User: The target is a protein acetyllysine N-acetyltransferase from Liquorilactobacillus: MSINQLDQFMQLLIHSKSTVVITGAGISTACGYPDLDKMNEITIKHTQNKQPLMQILTNRFAQQNPTDFYRLYRLTHFRPEVLPSASHQILTELEKRKLITGIITFNLDYLHTLAGAKRVIEYWGSINDNYCIAHHHRFDLNYIQDNTVPYCPIDNSLILPIFVMRNMVALKAAVTAGRQLIKQADLLIVMGTKLHHGLIPNQAKLIVINDEPIKVPQAVNLFIQNKLDPVLEELLFRLKMKGW

The starting design is a 74-residue minibinder: DDLEVVDFNPNDPNPLPFFRREFEFLLFSSDLSPEKALEEVIKLRDFLAKEYGEDAVPSKEKVKETLEEFLEEQ

Co-folded model of the target and the binder:
């Protein structure tokens, strides 16, 4: 990244009245989360019929095969030992400094909240959002960690993560909240996702940070082709040097 | 209600929204290219066809058509 790109990033950020950050898998892959190919490899190795990962992550499979589901889940999506990256921590620091208004994430990993961010919109929920199927009593990720196959102590029904319970349907309340944030923002920063579905119509300026070129359906005011951690580390350092 | 259980229903006369929602998850949360995401949805379709019969699921061609149309929408 050039000195000019980083200065432009800083200038867009400090002059914004409302900056919203959108994150995807790219902010978490450096933390050790397996990608889809690796998750499919794990699933094939641990099932006899080459069941696709997306069939494993279904409400029906989980209810019919709770022991197998949780064994596979703990090898794929349920990784509570993973620590937030420098990028997660820096986004928290930017929120504390009131330089960003909120974070919209497509990730399930809960890492923005673990890093201390307060306004995090999780379109599919997270590994911390677990409910019993009979009466929807809520259980956090620690309950899942402590119980190999978790059942509700009140009604004895199976506990599932919300995104499995809903067969990966996004949460209506979360999507509505995220769209409202985007429409109110004058700056959007897209990190570690290619936005294959696109953005809703908005008036914000757009920064894209990705280690590969991406296609987006609107004008990009600044594209930084680099890894997220170095970009955000240098940004925060320069913001501090200028008194932000 | 965000807490409602959403399942594949082999008797649903319009099963395409189920496959579209799985496709959205792959595009955004797994950050797959549209081509790779389509491959994964087709794997899911084929498994469900074996489970419930070909008549309970859309054809591969109909799934591809529907997901490509979705990509062209905002």
């Amino acid at each position: 990244m050039s000195i000019n790109q980083l200065d432009q990033f800083m200038q867009l950020l400090i002059h914004s009245k409302s900056t919203v950050v959108i994150t995807g898998a790219g902010i978490s892959t450096a933390c050790g989360y397996p990608d889809l190919d690796k998750m499919n490899e794990i699933t094939i190795k641990h099932t006899q019929n080459k069941q696709p990962l997306m069939q494993i992550l279904t409400n029906r499979f989980a209810q019919q095969n709770p022991t197998d589901f949780y064994r596979l889940y703990r090898l794929t999506h349920f990784r509570p030992e993973v620590l937030p990256s420098a990028s997660h921590q820096i986004l928290t620091e930017l929120e504390k400094r009131k330089l960003i208004t909120g974070i919209i994430t497509f990730n399930l990993d809960y890492l923005h909240t673990l890093a201390g961010a307060k306004r995090v919109i999780e379109y599919w929920g997270s590994i911390n959002d677990n409910y019993c199927i009979a009466h929807h009593h809520r259980f956090d990720l620690n309950y899942i960690q402590d119980n190999t196959v978790p059942y509700c102590p009140i009604d004895n029904s199976l506990i599932l993560p919300i995104f499995v319970m809903r067969n990966m349907v996004a949460l209506k309340a979360a999507v509505t909240a995220g769209r409202q944030l985007i429409k109110q923002a004058d700056l959007l920063i897209v990190m570690g996702t290619k936005l294959h579905h696109g953005l809703i119509p908005n008036q914000a300026k757009l920064i894209v940070i990705n280690d590969e070129p991406i296609k987006v359906p609107q004008a990009v005011n600044l594209f930084i082709q680099n890894k997220l951690d170095p970009v955000l580390e240098e940004l925060l350092f320069r913001l501090k040097m200028k008194g932000w | 209600d965000d807490l409602e259980v959403v399942d594949f229903n082999p008797n649903d006369p319009n099963p395409l929204p189920f496959f579209r929602r799985e496709f959205e998850f792959l595009l955004f949360s797994s950050d797959l290219s549209p081509e790779k995401a389509l491959e994964e949805v087709i794997k899911l379709r084929d498994f469900l066809a074996k489970e419930y019969g070909e008549d309970a699921v859309p054809s591969k061609e109909k799934v591809k058509e529907t997901l490509e149309e979705f990509l062209e929408e905002q």

How does it sit?

Model: All structures and binding effects here are computed, not measured. The binder's opening loop runs along target Arg166 to Ala173. Its first helix sets Phe25 and Phe28 against a hydrophobic patch around target Trp124, the following loop meets target Thr193 and Lys194, and the second helix lies over target Met54 and Gln55.

User: Binder Val6 touches target Arg166, Asn167 and Val169; binder Glu40 touches target Leu36 and hydrogen-bonds to Asn40. Does Val6Asp/Glu40Arg hold the target more firmly?

Model: No, far less firmly in the prediction, with no reliable placement. Either charge change could be responsible. The start remains the working design.

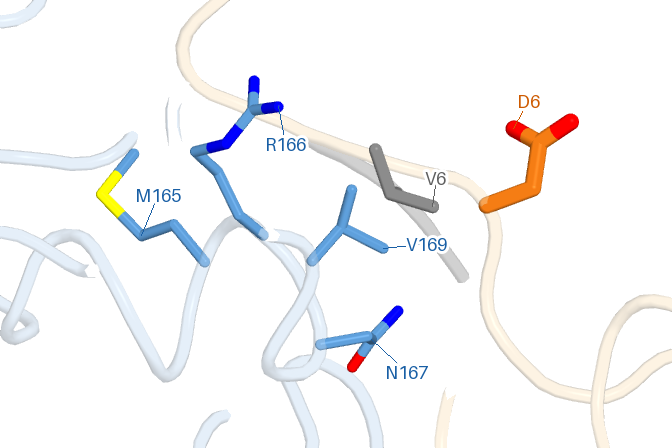
Val6Asp, with the old side chain gray, the new orange, and target residues including Arg166, Asn167 and Val169 blue. Only one of the repeated predictions is pictured each time, with dashes for its possible hydrogen bonds; only those that persist from model to model count as bonds in the text.

User: In the opening loop, Leu3 rests against target Tyr131, His136 and Ile162, while Phe8 grazes target Asn167. Is Leu3His/Phe8His a predicted improvement?

Model: No, a large step backward, without a dependable pose. Histidine may be too polar at either position.

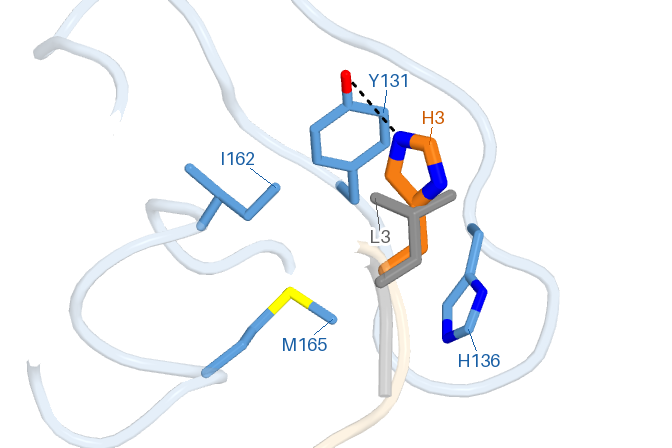
Leu3His beside target Tyr131, His136 and Ile162.

User: Binder Asp2 hydrogen-bonds to target Arg166, Lys172 and Ala173; binder Phe28 meets target Phe106, Trp124, Leu195 and His197. Does Asp2Tyr/Phe28Gln raise, lower or preserve binding?

Model: It sharply lowers predicted binding, leaving the placement uncertain. Losing aspartate's bonds to the target backbone is one possible cause.

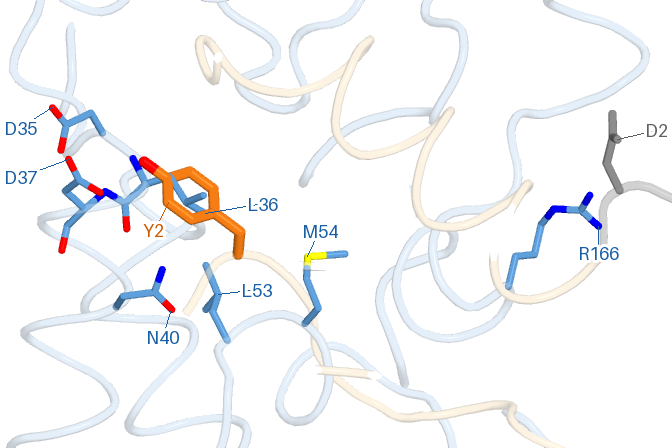
Asp2Tyr, with the mutant laid onto the earlier pose, and target residues including Leu36, Met54 and Arg166.

User: On the first helix, Arg21 touches target Val169, and Leu26 touches target Leu36 and Met54. Does Arg21Tyr/Leu26Ser bind more firmly?

Model: No, it is expected to bind much less firmly, and no trustworthy pose emerges. Serine may give up hydrophobic contact, or tyrosine may fit poorly.

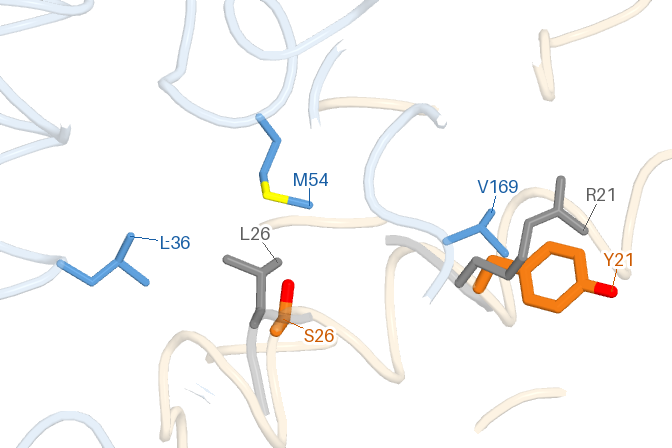
Arg21Tyr/Leu26Ser with target Leu36, Met54 and Val169.

User: Loop residue Glu4 brushes target Arg166, and third-helix Phe70 leans on target His197. Does Glu4Asn/Phe70Tyr improve on the working design?

Model: No, it is a major predicted setback. The mutant cannot be placed reliably, and these modest contacts do not explain why.

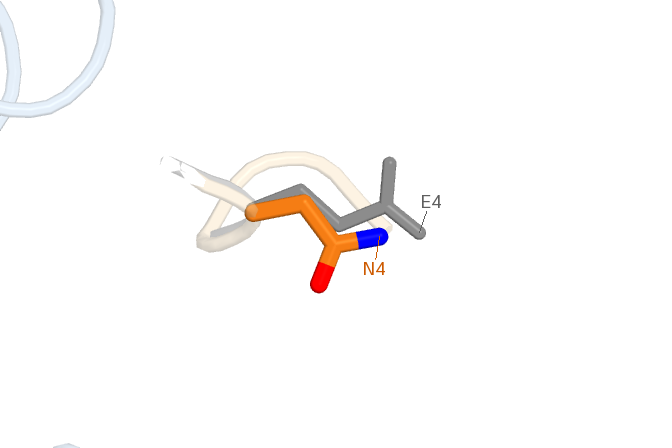
Glu4Asn, with no target residue near enough to draw.

User: First-helix Glu22 skims target Met54, Asn167 and Met168; second-helix Phe47 lies against target Gln51, Pro52 and Gln55. What does Glu22Val/Phe47Trp do to binding?

Model: It raises predicted binding, and this mutant becomes the working design. Val22 settles against target Met54, while Trp47 keeps phenylalanine's partners and adds target Asn49. A nonpolar neighbor for methionine and a broader ring may both help.

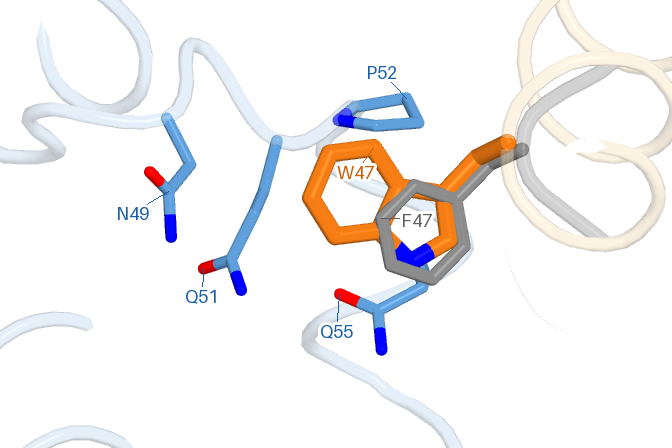
Phe47Trp with target Asn49, Gln51, Pro52 and Gln55.

User: Loop residue Asp7 hydrogen-bonds to target Asn167. Does Asp7Glu/Trp47Asn, which also removes that new ring, tighten the hold?

Model: No, the modelled hold is far weaker. Glu7 loses the bond, and Asn47 keeps only target Gln55, hydrogen-bonding to it. The longer acid and the reduced coverage could each contribute.

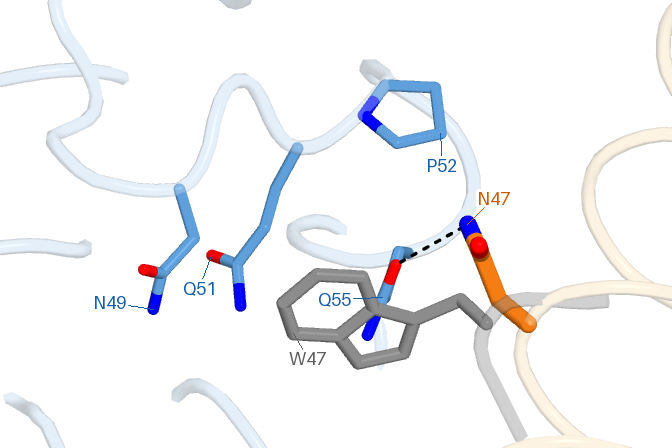
Trp47Asn with target Asn49, Gln51, Pro52 and Gln55.

User: On the first helix, Glu24 grazes target Trp124 and Ser30 rests on target Leu36. Is Glu24Ala/Ser30Gly an improvement?

Model: Yes, a predicted improvement, and both replacements join the working design. Neither new residue makes much contact, but binder Asp31 gains a salt bridge to target Lys194, while some packing elsewhere disappears. Smaller side chains may let the neighboring loop settle differently.

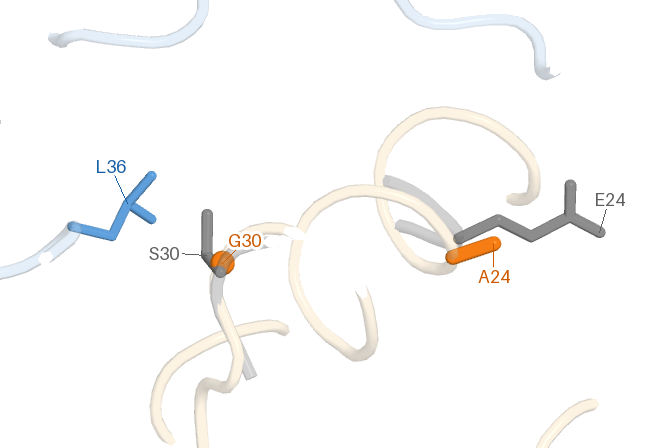
Glu24Ala/Ser30Gly with target Leu36.

User: Binder Phe28 now meets target Phe106, Trp124 and Leu199, and binder Ser29 hydrogen-bonds to the backbone of target Phe106. Does Phe28Gln/Ser29Ala change binding?

Model: It roughly preserves predicted binding and is not kept. Both new residues touch target Trp124, and Gln28 hydrogen-bonds to it, perhaps offsetting the lost ring and the loss of Asp31's salt bridge.

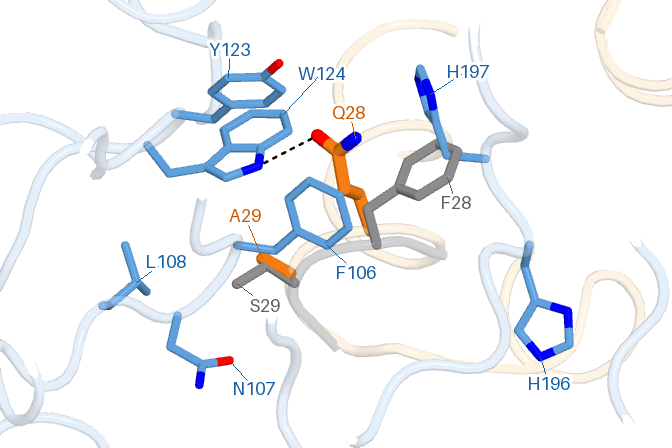
Phe28Gln/Ser29Ala with target Phe106, Trp124 and His197.

User: Binder Asp31 touches target Thr193 and holds both the backbone and charge of target Lys194; Asp7 bonds to target Asn167. Does Asp7Tyr/Asp31Ser bind more firmly?

Model: No, far less firmly, as computed. Tyr7 trades its bond for contact with target Asn59, and Ser31 scarcely reaches the target. Removing two polar anchors probably explains the drop.

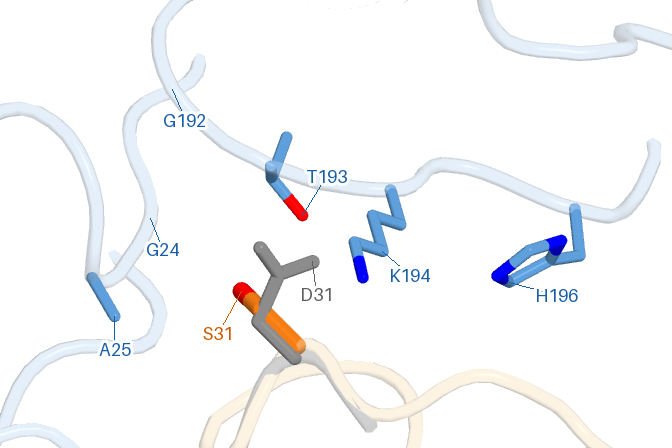
Asp31Ser with target Gly192, Thr193 and Lys194.

User: Val6 lies against target Arg166 and Val169, its backbone bonded to target Asn167; second-helix Leu48 has no lasting target contact. Is Val6Lys/Leu48Gln better?

Model: No, the prediction is roughly equal, so the working design stays. Lys6 only brushes target Asn167 and binder Asp7 loses its bond, but a new hydrogen bond from Gln48 to target Gln55 may compensate.

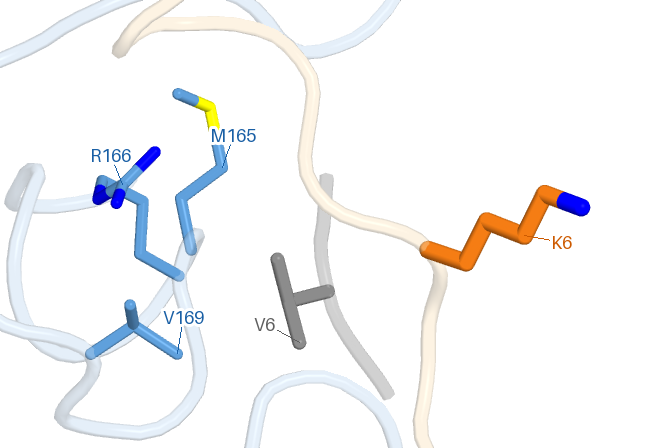
Val6Lys with target Met165, Arg166 and Val169.

User: Does Val6Asp/Phe28Asn, altering that same loop contact and the ring against target Trp124, raise, lower or preserve binding?

Model: It about preserves computed binding and is not adopted. Asp6 makes little contact, while Asn28 still meets target Phe106 and Trp124. Binder Asp1 gains a salt bridge to target Arg166, possibly covering for contacts that binder Asp2 loses. The earlier setback with Val6Asp may therefore reflect Glu40Arg or the different background.

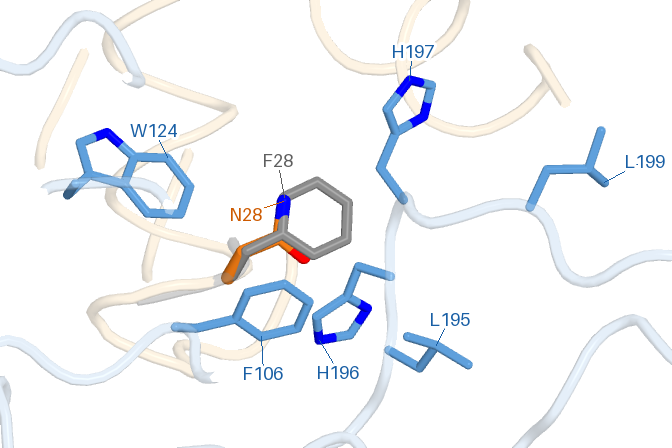
Phe28Asn with target Phe106, Trp124 and Leu199.

User: Is Val6Phe/Asp31Tyr an improvement, replacing the valine on target Val169 and the acid on target Lys194?

Model: No, a large predicted step backward. Phe6 retains valine's contacts. Tyr31 lies along target Gly192 to Lys194 and hydrogen-bonds to target Asn210, but loses the salt bridge and backbone bond. This suggests that added packing cannot substitute for the acid, though Phe6 may also cost something.

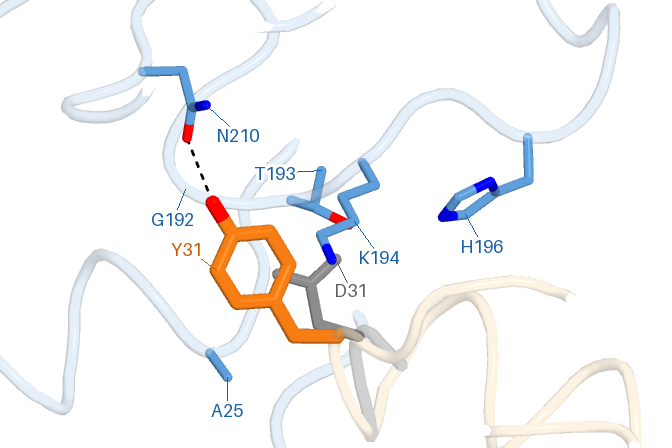
Asp31Tyr with target Thr193, Lys194 and Asn210.

User: Binder Phe25 nestles among target Met54, Leu108, Trp124 and Met168; second-helix Lys36 forms a salt bridge with target Asp37. How does Phe25Tyr/Lys36Tyr affect binding?

Model: It lowers predicted binding. Tyr25 keeps those neighbors and adds a hydrogen bond to target His77, while Tyr36 makes no sustained contact. The lost charge pair or the cost of burying a hydroxyl may outweigh the new bond.

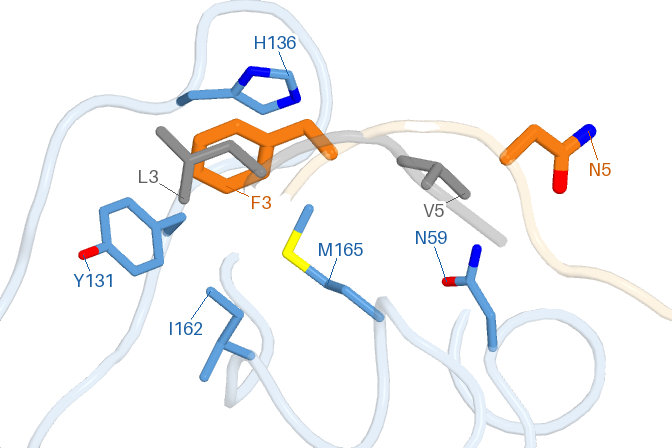
Leu3Phe/Val5Asn with target Asn59, Tyr131, His136, Ile162 and Met165.

User: One mutant belongs just before that one, on the same working design. Leu3 touches target Tyr131, His136 and Ile162, and Val5 skims target Asn59 and Met165. Is Leu3Phe/Val5Asn an improvement?

Model: No, it is predicted to be roughly equal. Phe3 adds target Met165, Asn5 has no stable partner, and binder Asp2 loses two hydrogen bonds, so gains and losses may cancel. Like Phe25Tyr/Lys36Tyr, it is not carried forward.

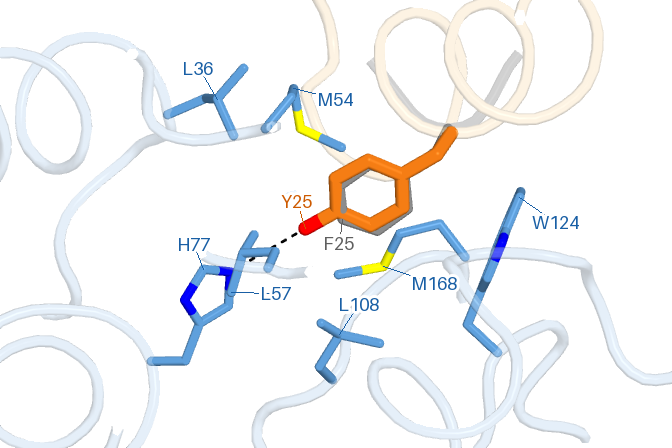
Phe25Tyr with target Met54, His77, Leu108, Trp124 and Met168.

User: Binder Asp2 pairs with target Arg166 and bonds to the target backbone at Lys172 and Ala173; Asp31 holds target Lys194. Does Asp2Tyr/Asp31Thr bind more firmly?

Model: No, predicted binding is far weaker. Tyr2 has no lasting contact and Thr31 only grazes the target, probably because neither can reproduce aspartate's combination of charge pairing and backbone bonding.

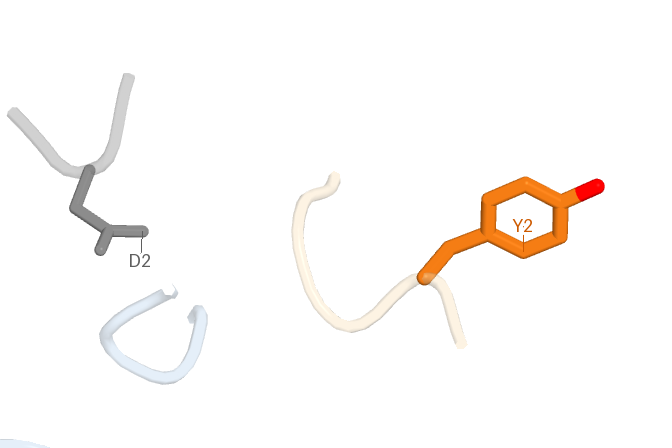
Asp2Tyr, with the old binder laid onto the new pose and no target residue near enough to draw.

User: Which design is best overall?

Model: The one carrying Glu22Val/Glu24Ala/Ser30Gly/Phe47Trp. It has a confidently modelled interface and is predicted to bind far better than the start: DDLEVVDFNPNDPNPLPFFRRVFAFLLFSGDLSPEKALEEVIKLRDWLAKEYGEDAVPSKEKVKETLEEFLEEQ

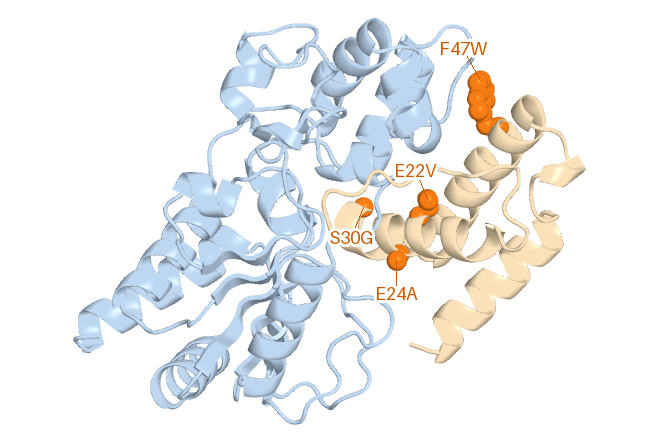
The whole final complex, target pale blue and binder pale orange, with side chains that differ from the start as orange spheres.

User: What does this target want from a binder?

Model: The predictions favor a hydrophobic center flanked by short acids. Binder Asp2, Asp7 and Asp31 engage target Arg166, Asn167 and Lys194, respectively, and every mutant replacing one fares far worse. In the center, they favor nonpolar Val22, Phe25 and Leu26 around target Met54, with a broad ring at binder position 47 over target Pro52 and small residues at binder positions 24 and 30.

Binder positions 6 and 28 can accept polar residues in some combinations, and position 3 accepts phenylalanine, all without predicted gain. The changes to avoid are those that remove the aspartates, shrink Trp47 or Leu26, or give up Lys36's salt bridge, and an extra hydrogen bond is no guarantee of improvement. Because the replacements come in pairs, each single-position preference remains an inference.